# Nanobody substitutions against small nuclear ribonucleoprotein G

The target was small nuclear ribonucleoprotein G from Conoidasida.

Target sequence: MPSVIGKAGPPADLRRFMEKRLDVHLSGGRRVVGVMRGYDTFMNVVLDNALELRGRPGSKQVERNELGMVVIRGNSILDWECLDKVRP

Starting nanobody, numbered sequentially rather than by an antibody scheme: QVQLVESGGGLVQPGGSLRLSCAASGFTLSTAFMGWFRQDPGKEREFVAALLSAGGLTAYADSVKGRFTISRDNAKNTLYLQMNNPKPEDTAVYYCAREDGDIYSVKPEAFDYWGQGTQVTVSS

The two are predicted to dock like this:
């Protein structure tokens, strides 16, 4: 089942993604997957139970690092995808 | 040169309150990711609270949520931890810390700069 895809830019309606798992794509080819616990008007986000995935998009060689709880600056987010179902 | 100097520690009774301060120099607090940690002797440093100053986004350890509040005063370049309703389990040395970058972990090993600490003792 495809998830709702979000992108960096004007403030998105992040309220609907509270407590949902997000796959956040960052500059430099970094990805962080975690449960969104909070956000602000600058699109900074708090992810819990976060895993950092290091590798090229589409590569089968993906390094996985447990980060725990992290805060991500909104201006470093290229795009993101919600991995859980969200009501339209 | 980055310096972090904690103050405001001391003896407090359960149910009271105490406010810790962290004076920052060598950088502008208003854009930084800052945290408070605490440590018992012989144990690892434990995350307490964090603040991304630019947006005001905060995170708290479950054990202090609702009792402690992290804040800052950008004009004084100072970070605070308001400790309300402290418990004997909150007895520890409290540290202020800063993490560089654009992805910030609340794990102590991710923080680049640390203060010397201030002792908080909650009487039993």
């Amino acid at each position: 089942m495809p998830s709702v895809i979000g992108k960096a830019g004007p403030p998105a309606d992040l309220r609907r993604f509270m407590e949902k798992r997000l796959d956040v794509h960052l500059s430099g080819g970094r990805r962080v997957v975690g449960v969104m616990r909070g956000y602000d008007t600058f699109m900074n986000v708090v992810l819990d139970n976060a895993l950092e995935l290091r590798g090229r998009p589409g590569s089968k060689q993906v390094e996985r690092n447990e980060l725990g709880m992290v805060v991500i600056r909104g201006n470093s987010i290229l795009d993101w995808e919600c991995l859980d179902k969200v009501r339209p | 040169q980055v310096q972090l100097v904690e103050s405001g520690g001391g003896l407090v009774q359960p149910g009271g309150s105490l406010r810790l301060s962290c004076a920052a120099s060598g950088f502008t607090l208003s854009t930084a990711f800052m945290g408070w940690f605490r440590q018992d002797p012989g144990k690892e440093r434990e995350f307490v609270a964090a603040l991304l100053s630019a947006g005001g986004l905060t995170a708290y350890a479950d054990s202090v949520k609702g009792r402690f509040t992290i804040s800052r005063d950008n004009a004084k370049n100072t970070l605070y931890l308001q400790m309300n309703n402290p418990k004997p389990e909150d007895t520890a040395v409290y540290y202020c810390a800063r993490e560089d970058g654009d992805i910030y972990s609340v794990k102590p090993e991710a923080f680049d700069y640390w203060g010397q600490g201030t002792q908080v003792t909650v009487s039993s």

Every structure and effect on binding described here was predicted by computation, not measured.

## CDR2 and CDR3 along the target's strands

Step 1, L57F in CDR2, strengthened the modelled interaction. Leucine had rested against target Y39, D40, N44, V45 and V46; phenylalanine lay against V46 and reached V71. The ring may have suited those hydrophobic valines, though other contacts were lost, including a backbone hydrogen bond from binder V106 to target M69. This variant became the parent.

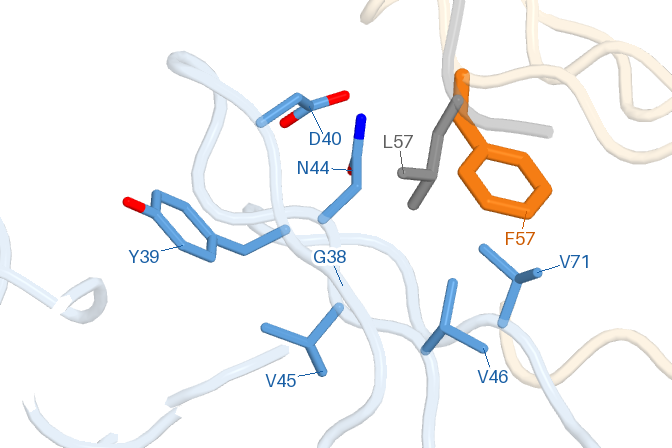
L57F near target Y39, D40, V46 and V71, with the old side chain gray, the new one orange and target residues blue. Only one of the repeated predictions is pictured each time, with dashes for its possible hydrogen bonds; the text goes by what most predictions agree on, which may be fewer bonds.

Step 2 combined A54R, G55T and D102Y, and the modelled interaction became much weaker. Binder A54 and G55 had only grazed the target, whereas D102 in CDR3 had formed a salt bridge with target R30 and hydrogen bonds with S76 and the R73 backbone. Losing the carboxylate was a plausible cause, but the variant could not be placed reliably and no substitution was isolated. The parent was kept.

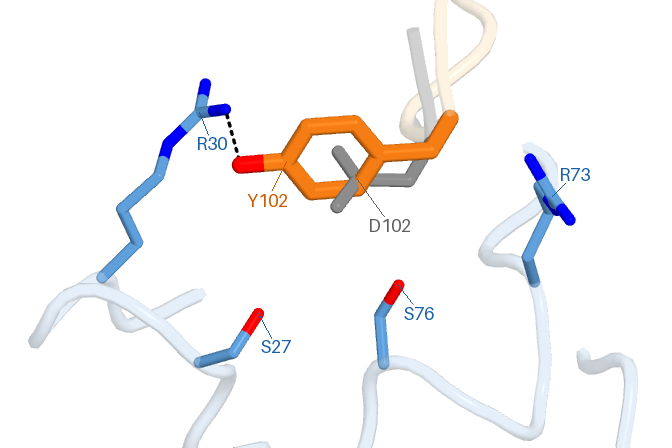
D102Y beside target S27, R30, R73 and S76.

In step 3, A59V, S105V and V106I made the predicted interaction stronger. Binder position 59, previously without a steady contact, now met target V46. Positions 105 and 106 had made only glancing contacts; V105 now packed against target L67 and V70, while I106 lay on M69 and restored the backbone hydrogen bond. Better coverage of these hydrophobic strand residues probably helped, though the credit could not be divided. All three were carried forward.

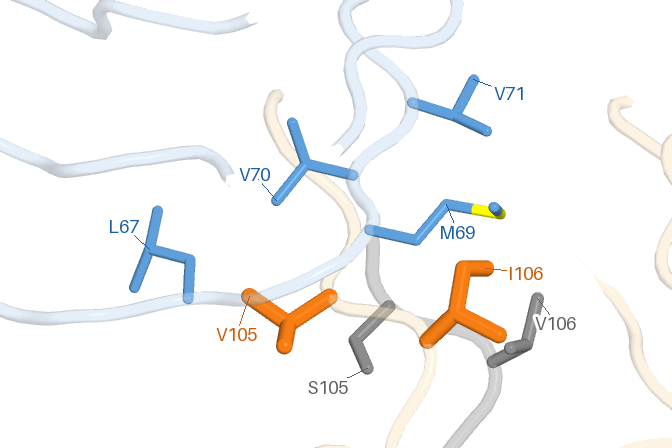
S105V and V106I with target L67, M69, V70 and V71.

Step 4 introduced V105S, I106V and A110S, which weakened the modelled interaction and were dropped. The two reversions loosened the packing on target L67, M69 and V70 and removed the M69 backbone bond. Binder position 110 had no lasting contact either way. Since V59 remained, this suggested that the CDR3 pair had contributed to the preceding gain.

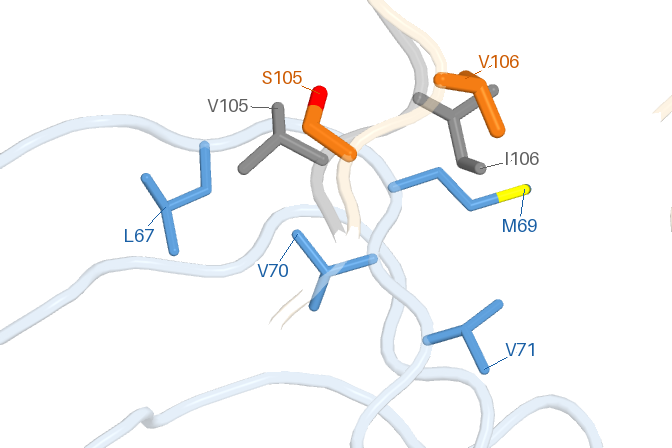
V105S and I106V with target L67, M69, V70 and V71.

## Around target N44, V71 and R73

Step 5, A54I, left the modelled interaction essentially unchanged. Alanine had brushed target N44 and R73, and isoleucine made a hydrogen bond to N44 through its backbone. The larger side chain found no packing of its own, and A54 stayed.

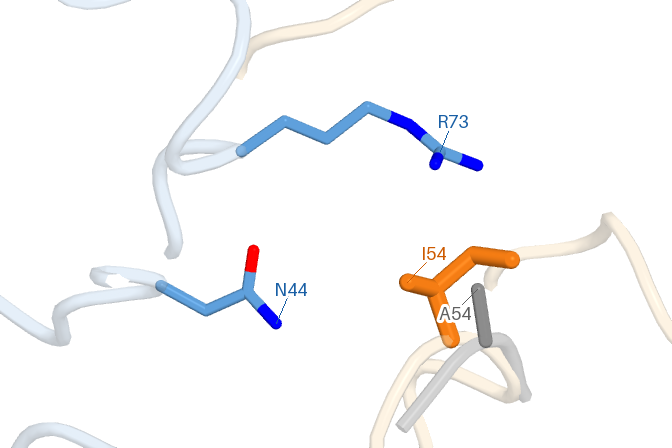
A54I next to target N44 and R73.

With F33L, L52N and D102A in step 6, the predicted interaction weakened sharply. Binder position 33 in CDR1 almost lost touch with target V71, and position 52 exchanged N44 and R73 for V71. Binder A102 kept the backbone bond to target R73 but no longer reached S76. Any of these losses could have mattered, and none of the substitutions was retained.

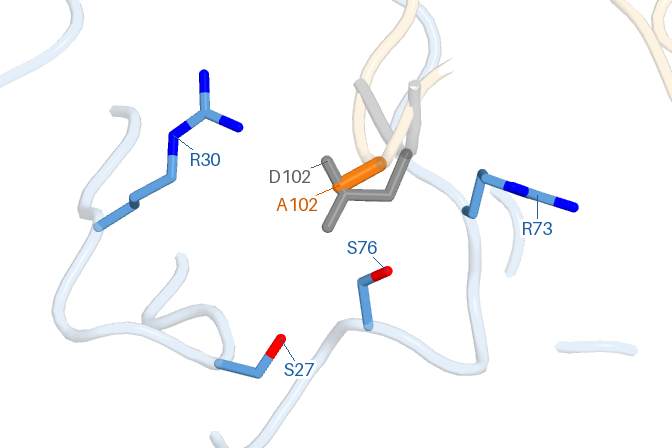
D102A among target S27, R30, R73 and S76.

Y104L, in step 7, made the modelled interaction much weaker. Leucine preserved the backbone bond and packing with target V71, but lost tyrosine's packing and hydrogen bond with R73. An aromatic ring with a hydroxyl can offer arginine both a flat surface and a polar partner. New contacts from binder F33 and G101 to target R73 apparently could not compensate, and Y104 was kept.

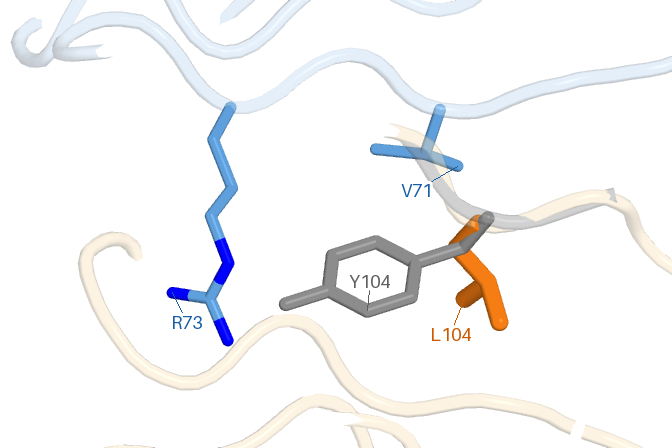
Y104L beside target V71 and R73.

## The patches around target L67 and D40

Step 8 tested V105D, and the computed interaction was far weaker. Aspartate still touched target V70 but lost L67, and neighbouring binder I106 lost its backbone bond to target M69. Placing a charge against this hydrophobic patch probably carried a desolvation cost. Valine remained.

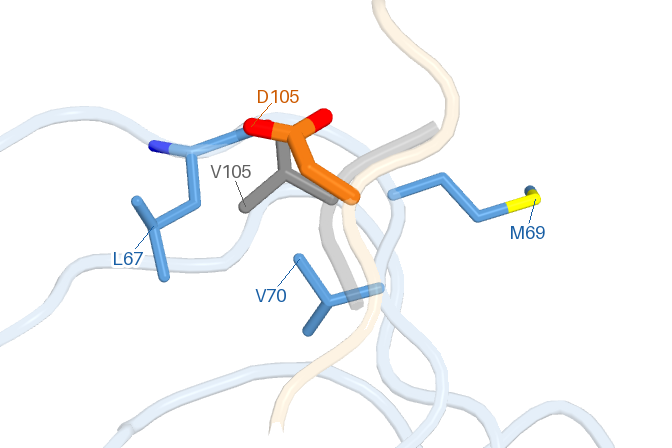
V105D with target L67, M69 and V70.

Step 9, F57V, gave a stronger modelled interaction and a new parent. The ring had by then spread across target G38, Y39, D40, N44, V45, V46 and V71. Valine packed only on target D40, but its backbone also hydrogen-bonded to that residue, and binder A54 gained a backbone bond to target N44. The compact side chain may have let CDR2 settle into better hydrogen-bonding geometry.

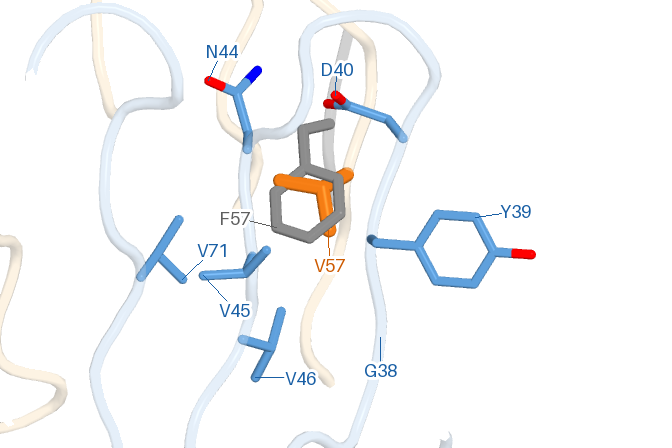
F57V near target Y39, D40, N44, V46 and V71.

In step 10, L52S weakened the predicted interaction and was set aside. Serine gained a hydrogen bond to target D40 but gave up leucine's packing on N44, V71 and R73. Hydrogen bonds from binder T31 and Y104 to target R73, and from binder A54 to target N44, also disappeared. Leucine therefore seemed to support the contacts around it.

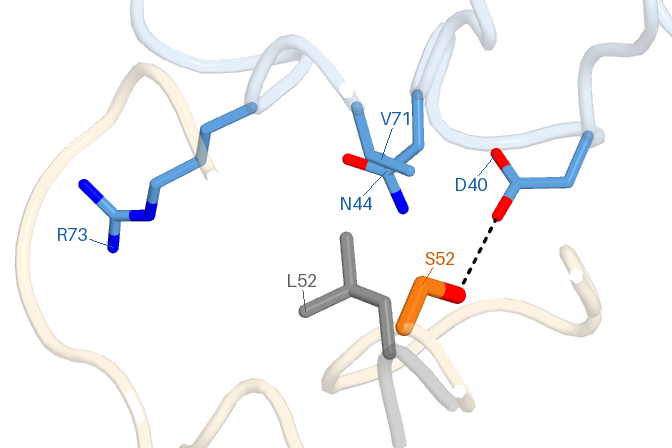
L52S among target D40, N44, V71 and R73.

After V105W in step 11, the modelled interaction was weaker. In this parent valine touched target L67, and tryptophan added V70. However, binder I106 and A54 lost their backbone bonds to target M69 and N44, respectively. The indole was hydrophobic but perhaps too bulky for close backbone pairing, and it was not adopted.

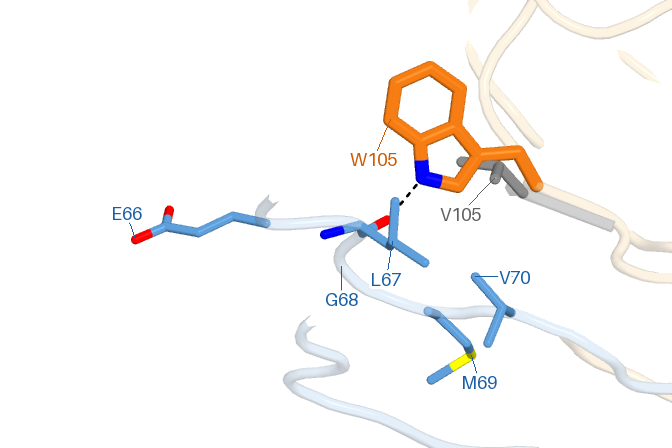
V105W along target E66 to V70.

Step 12, V57H, greatly weakened the modelled interaction. Histidine kept the packing on target D40, added Y39, and traded the D40 hydrogen bond for one to the Y39 backbone. Elsewhere, binder T31 and L52 lost contacts with target R73, and binder D102 lost its salt bridge to target R30. Accommodating the polar ring may have shifted the wider interface. V57 stayed.

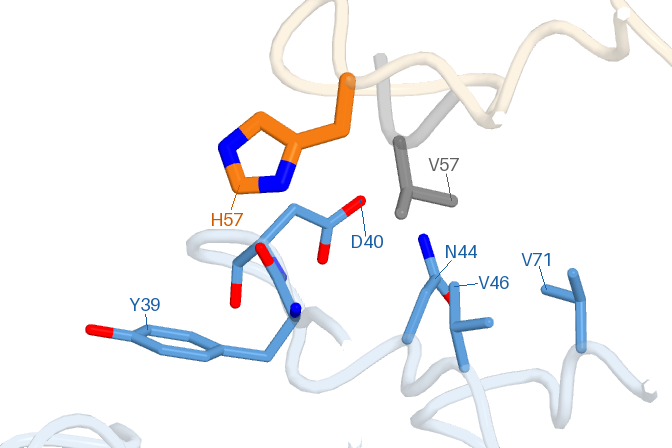
V57H near target Y39, D40, N44 and V46.

## Target D40 and R73 between CDR2 and CDR3

Step 13 brought together G55W, V57Y and Y104D, and the predicted interaction became far weaker. No dependable pose emerged, so the new contacts were unknown. The substitutions put large rings near target D40 and removed the tyrosine that had engaged V71 and R73. Either change could have been responsible, and the parent stood.

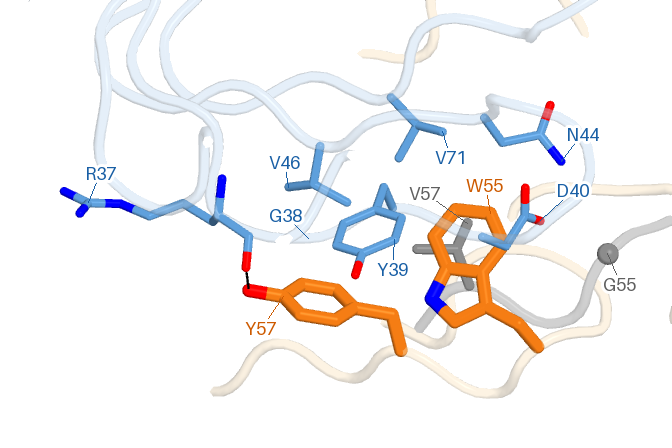
V57Y and G55W near target R37, Y39, D40 and N44.

G55S, D102N and Y104S, in step 14, also left the modelled interaction much weaker and were discarded. The charge that had paired with target R30 and the ring that had lain against R73 were both gone. Those were likely liabilities, but the variant's placement was too uncertain for contacts to confirm this.

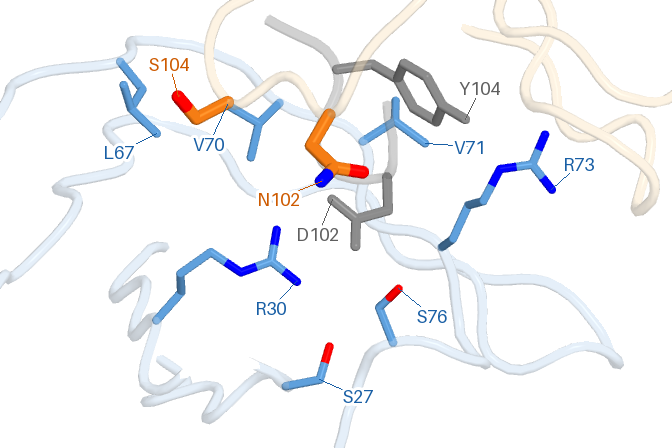
D102N and Y104S laid onto the parent's pose, with target R30, V71, R73 and S76.

## CDR1 and the length of CDR3

Step 15, I106L, made no appreciable difference to the modelled interaction. Both isomers packed against target M69 and held the backbone bond to it, so the branching of the side chain seemed unimportant. The parent kept I106.

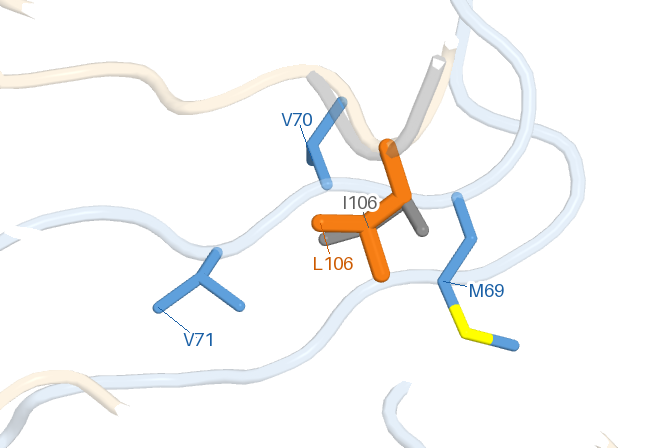
I106L beside target M69, V70 and V71.

With T31I in step 16, the predicted interaction held steady. This CDR1 position hydrogen-bonded to target R73 through its backbone before and after, which probably explained the tolerance. T31 was retained.

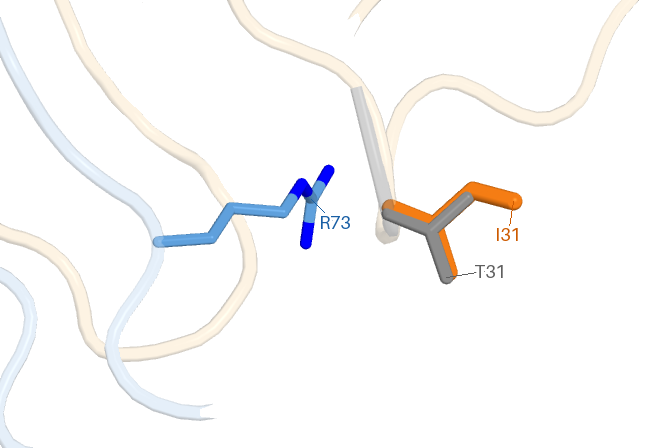
T31I next to target R73.

Step 17 tried K107R, and the modelled interaction was about as strong as before. Lysine had only skimmed target E66 and L67, whereas arginine hydrogen-bonded to both backbones and packed on L67. The added contacts did not explain the flat result, and K107 stayed.

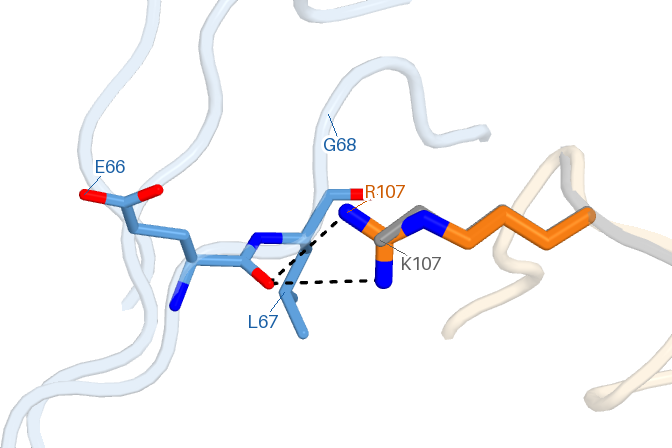
K107R with target E66, L67 and G68.

In step 18, G55E, D102H and I103T weakened the computed interaction severely. There was no trustworthy pose to inspect. Possible causes included an acid placed near target D40, loss of the R30 salt bridge, and a smaller, polar residue where isoleucine had packed against target L26, R30 and V70. The parent was unchanged.

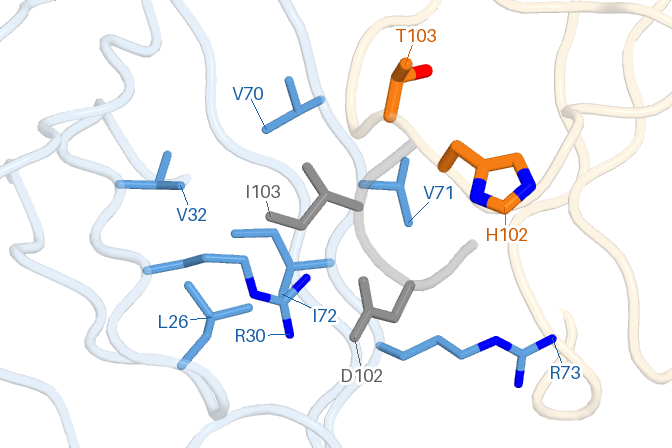
D102H and I103T laid onto the parent's pose, with target L26, R30, V70 and R73.

Step 19, K107P, produced a much weaker modelled interaction and was not kept. Lysine's light contact with target E66 and L67 vanished. Binder I106 and A54 also lost their backbone bonds, and D102 stopped packing on target R73. Since lysine had contributed little contact and arginine was tolerated, proline's rigid backbone probably distorted CDR3.

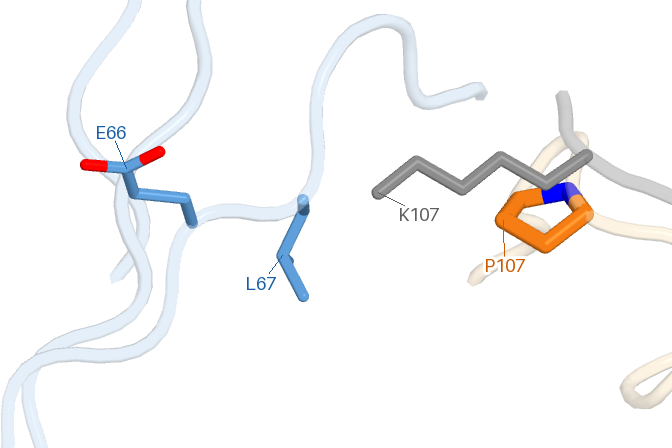
K107P beside target E66 and L67.

## The whole interface

The best design was the parent established in step 9, carrying L57V, A59V, S105V and V106I relative to the start. Its modelled interaction was much stronger than the starting nanobody's, and its interface was predicted with confidence.

Final sequence: QVQLVESGGGLVQPGGSLRLSCAASGFTLSTAFMGWFRQDPGKEREFVAALLSAGGVTVYADSVKGRFTISRDNAKNTLYLQMNNPKPEDTAVYYCAREDGDIYVIKPEAFDYWGQGTQVTVSS

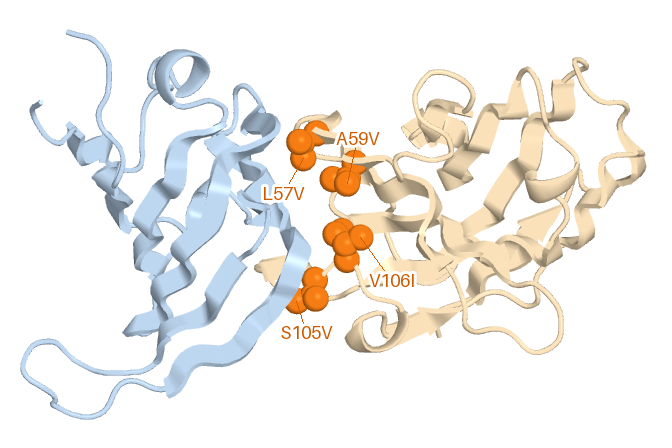
The final complex, with the target pale blue, the binder pale orange and side chains that differ from the start as orange spheres.

The predictions favored a CDR3 whose backbone paired with target R73, V71 and M69 through binder positions 102, 104 and 106. Tyrosine at 104 had direct support, since leucine could not replace it. Aspartate at 102, facing target R30 and S76, and hydrophobic I103 and F33 also appeared useful, although these were only changed in combinations. The patch at target L67 and M69 suited valine at binder position 105 and isoleucine or leucine at 106.

In CDR2, the predictions favored leucine at 52 against target N44, V71 and R73, and compact valine at 57 against D40. Valine at 59 covered target V46, though its benefit was never isolated. Binder positions 31, 54 and 107 tolerated isoleucine, isoleucine and arginine, respectively, without gain.

The predictions disfavored serine at 52, histidine at 57, aspartate or tryptophan at 105, and proline at 107. Every variant that replaced binder G55 also fared badly, always alongside other substitutions. Overall, they favored moderately sized hydrophobic side chains that left the backbone hydrogen bonds and the contacts around target R73 intact.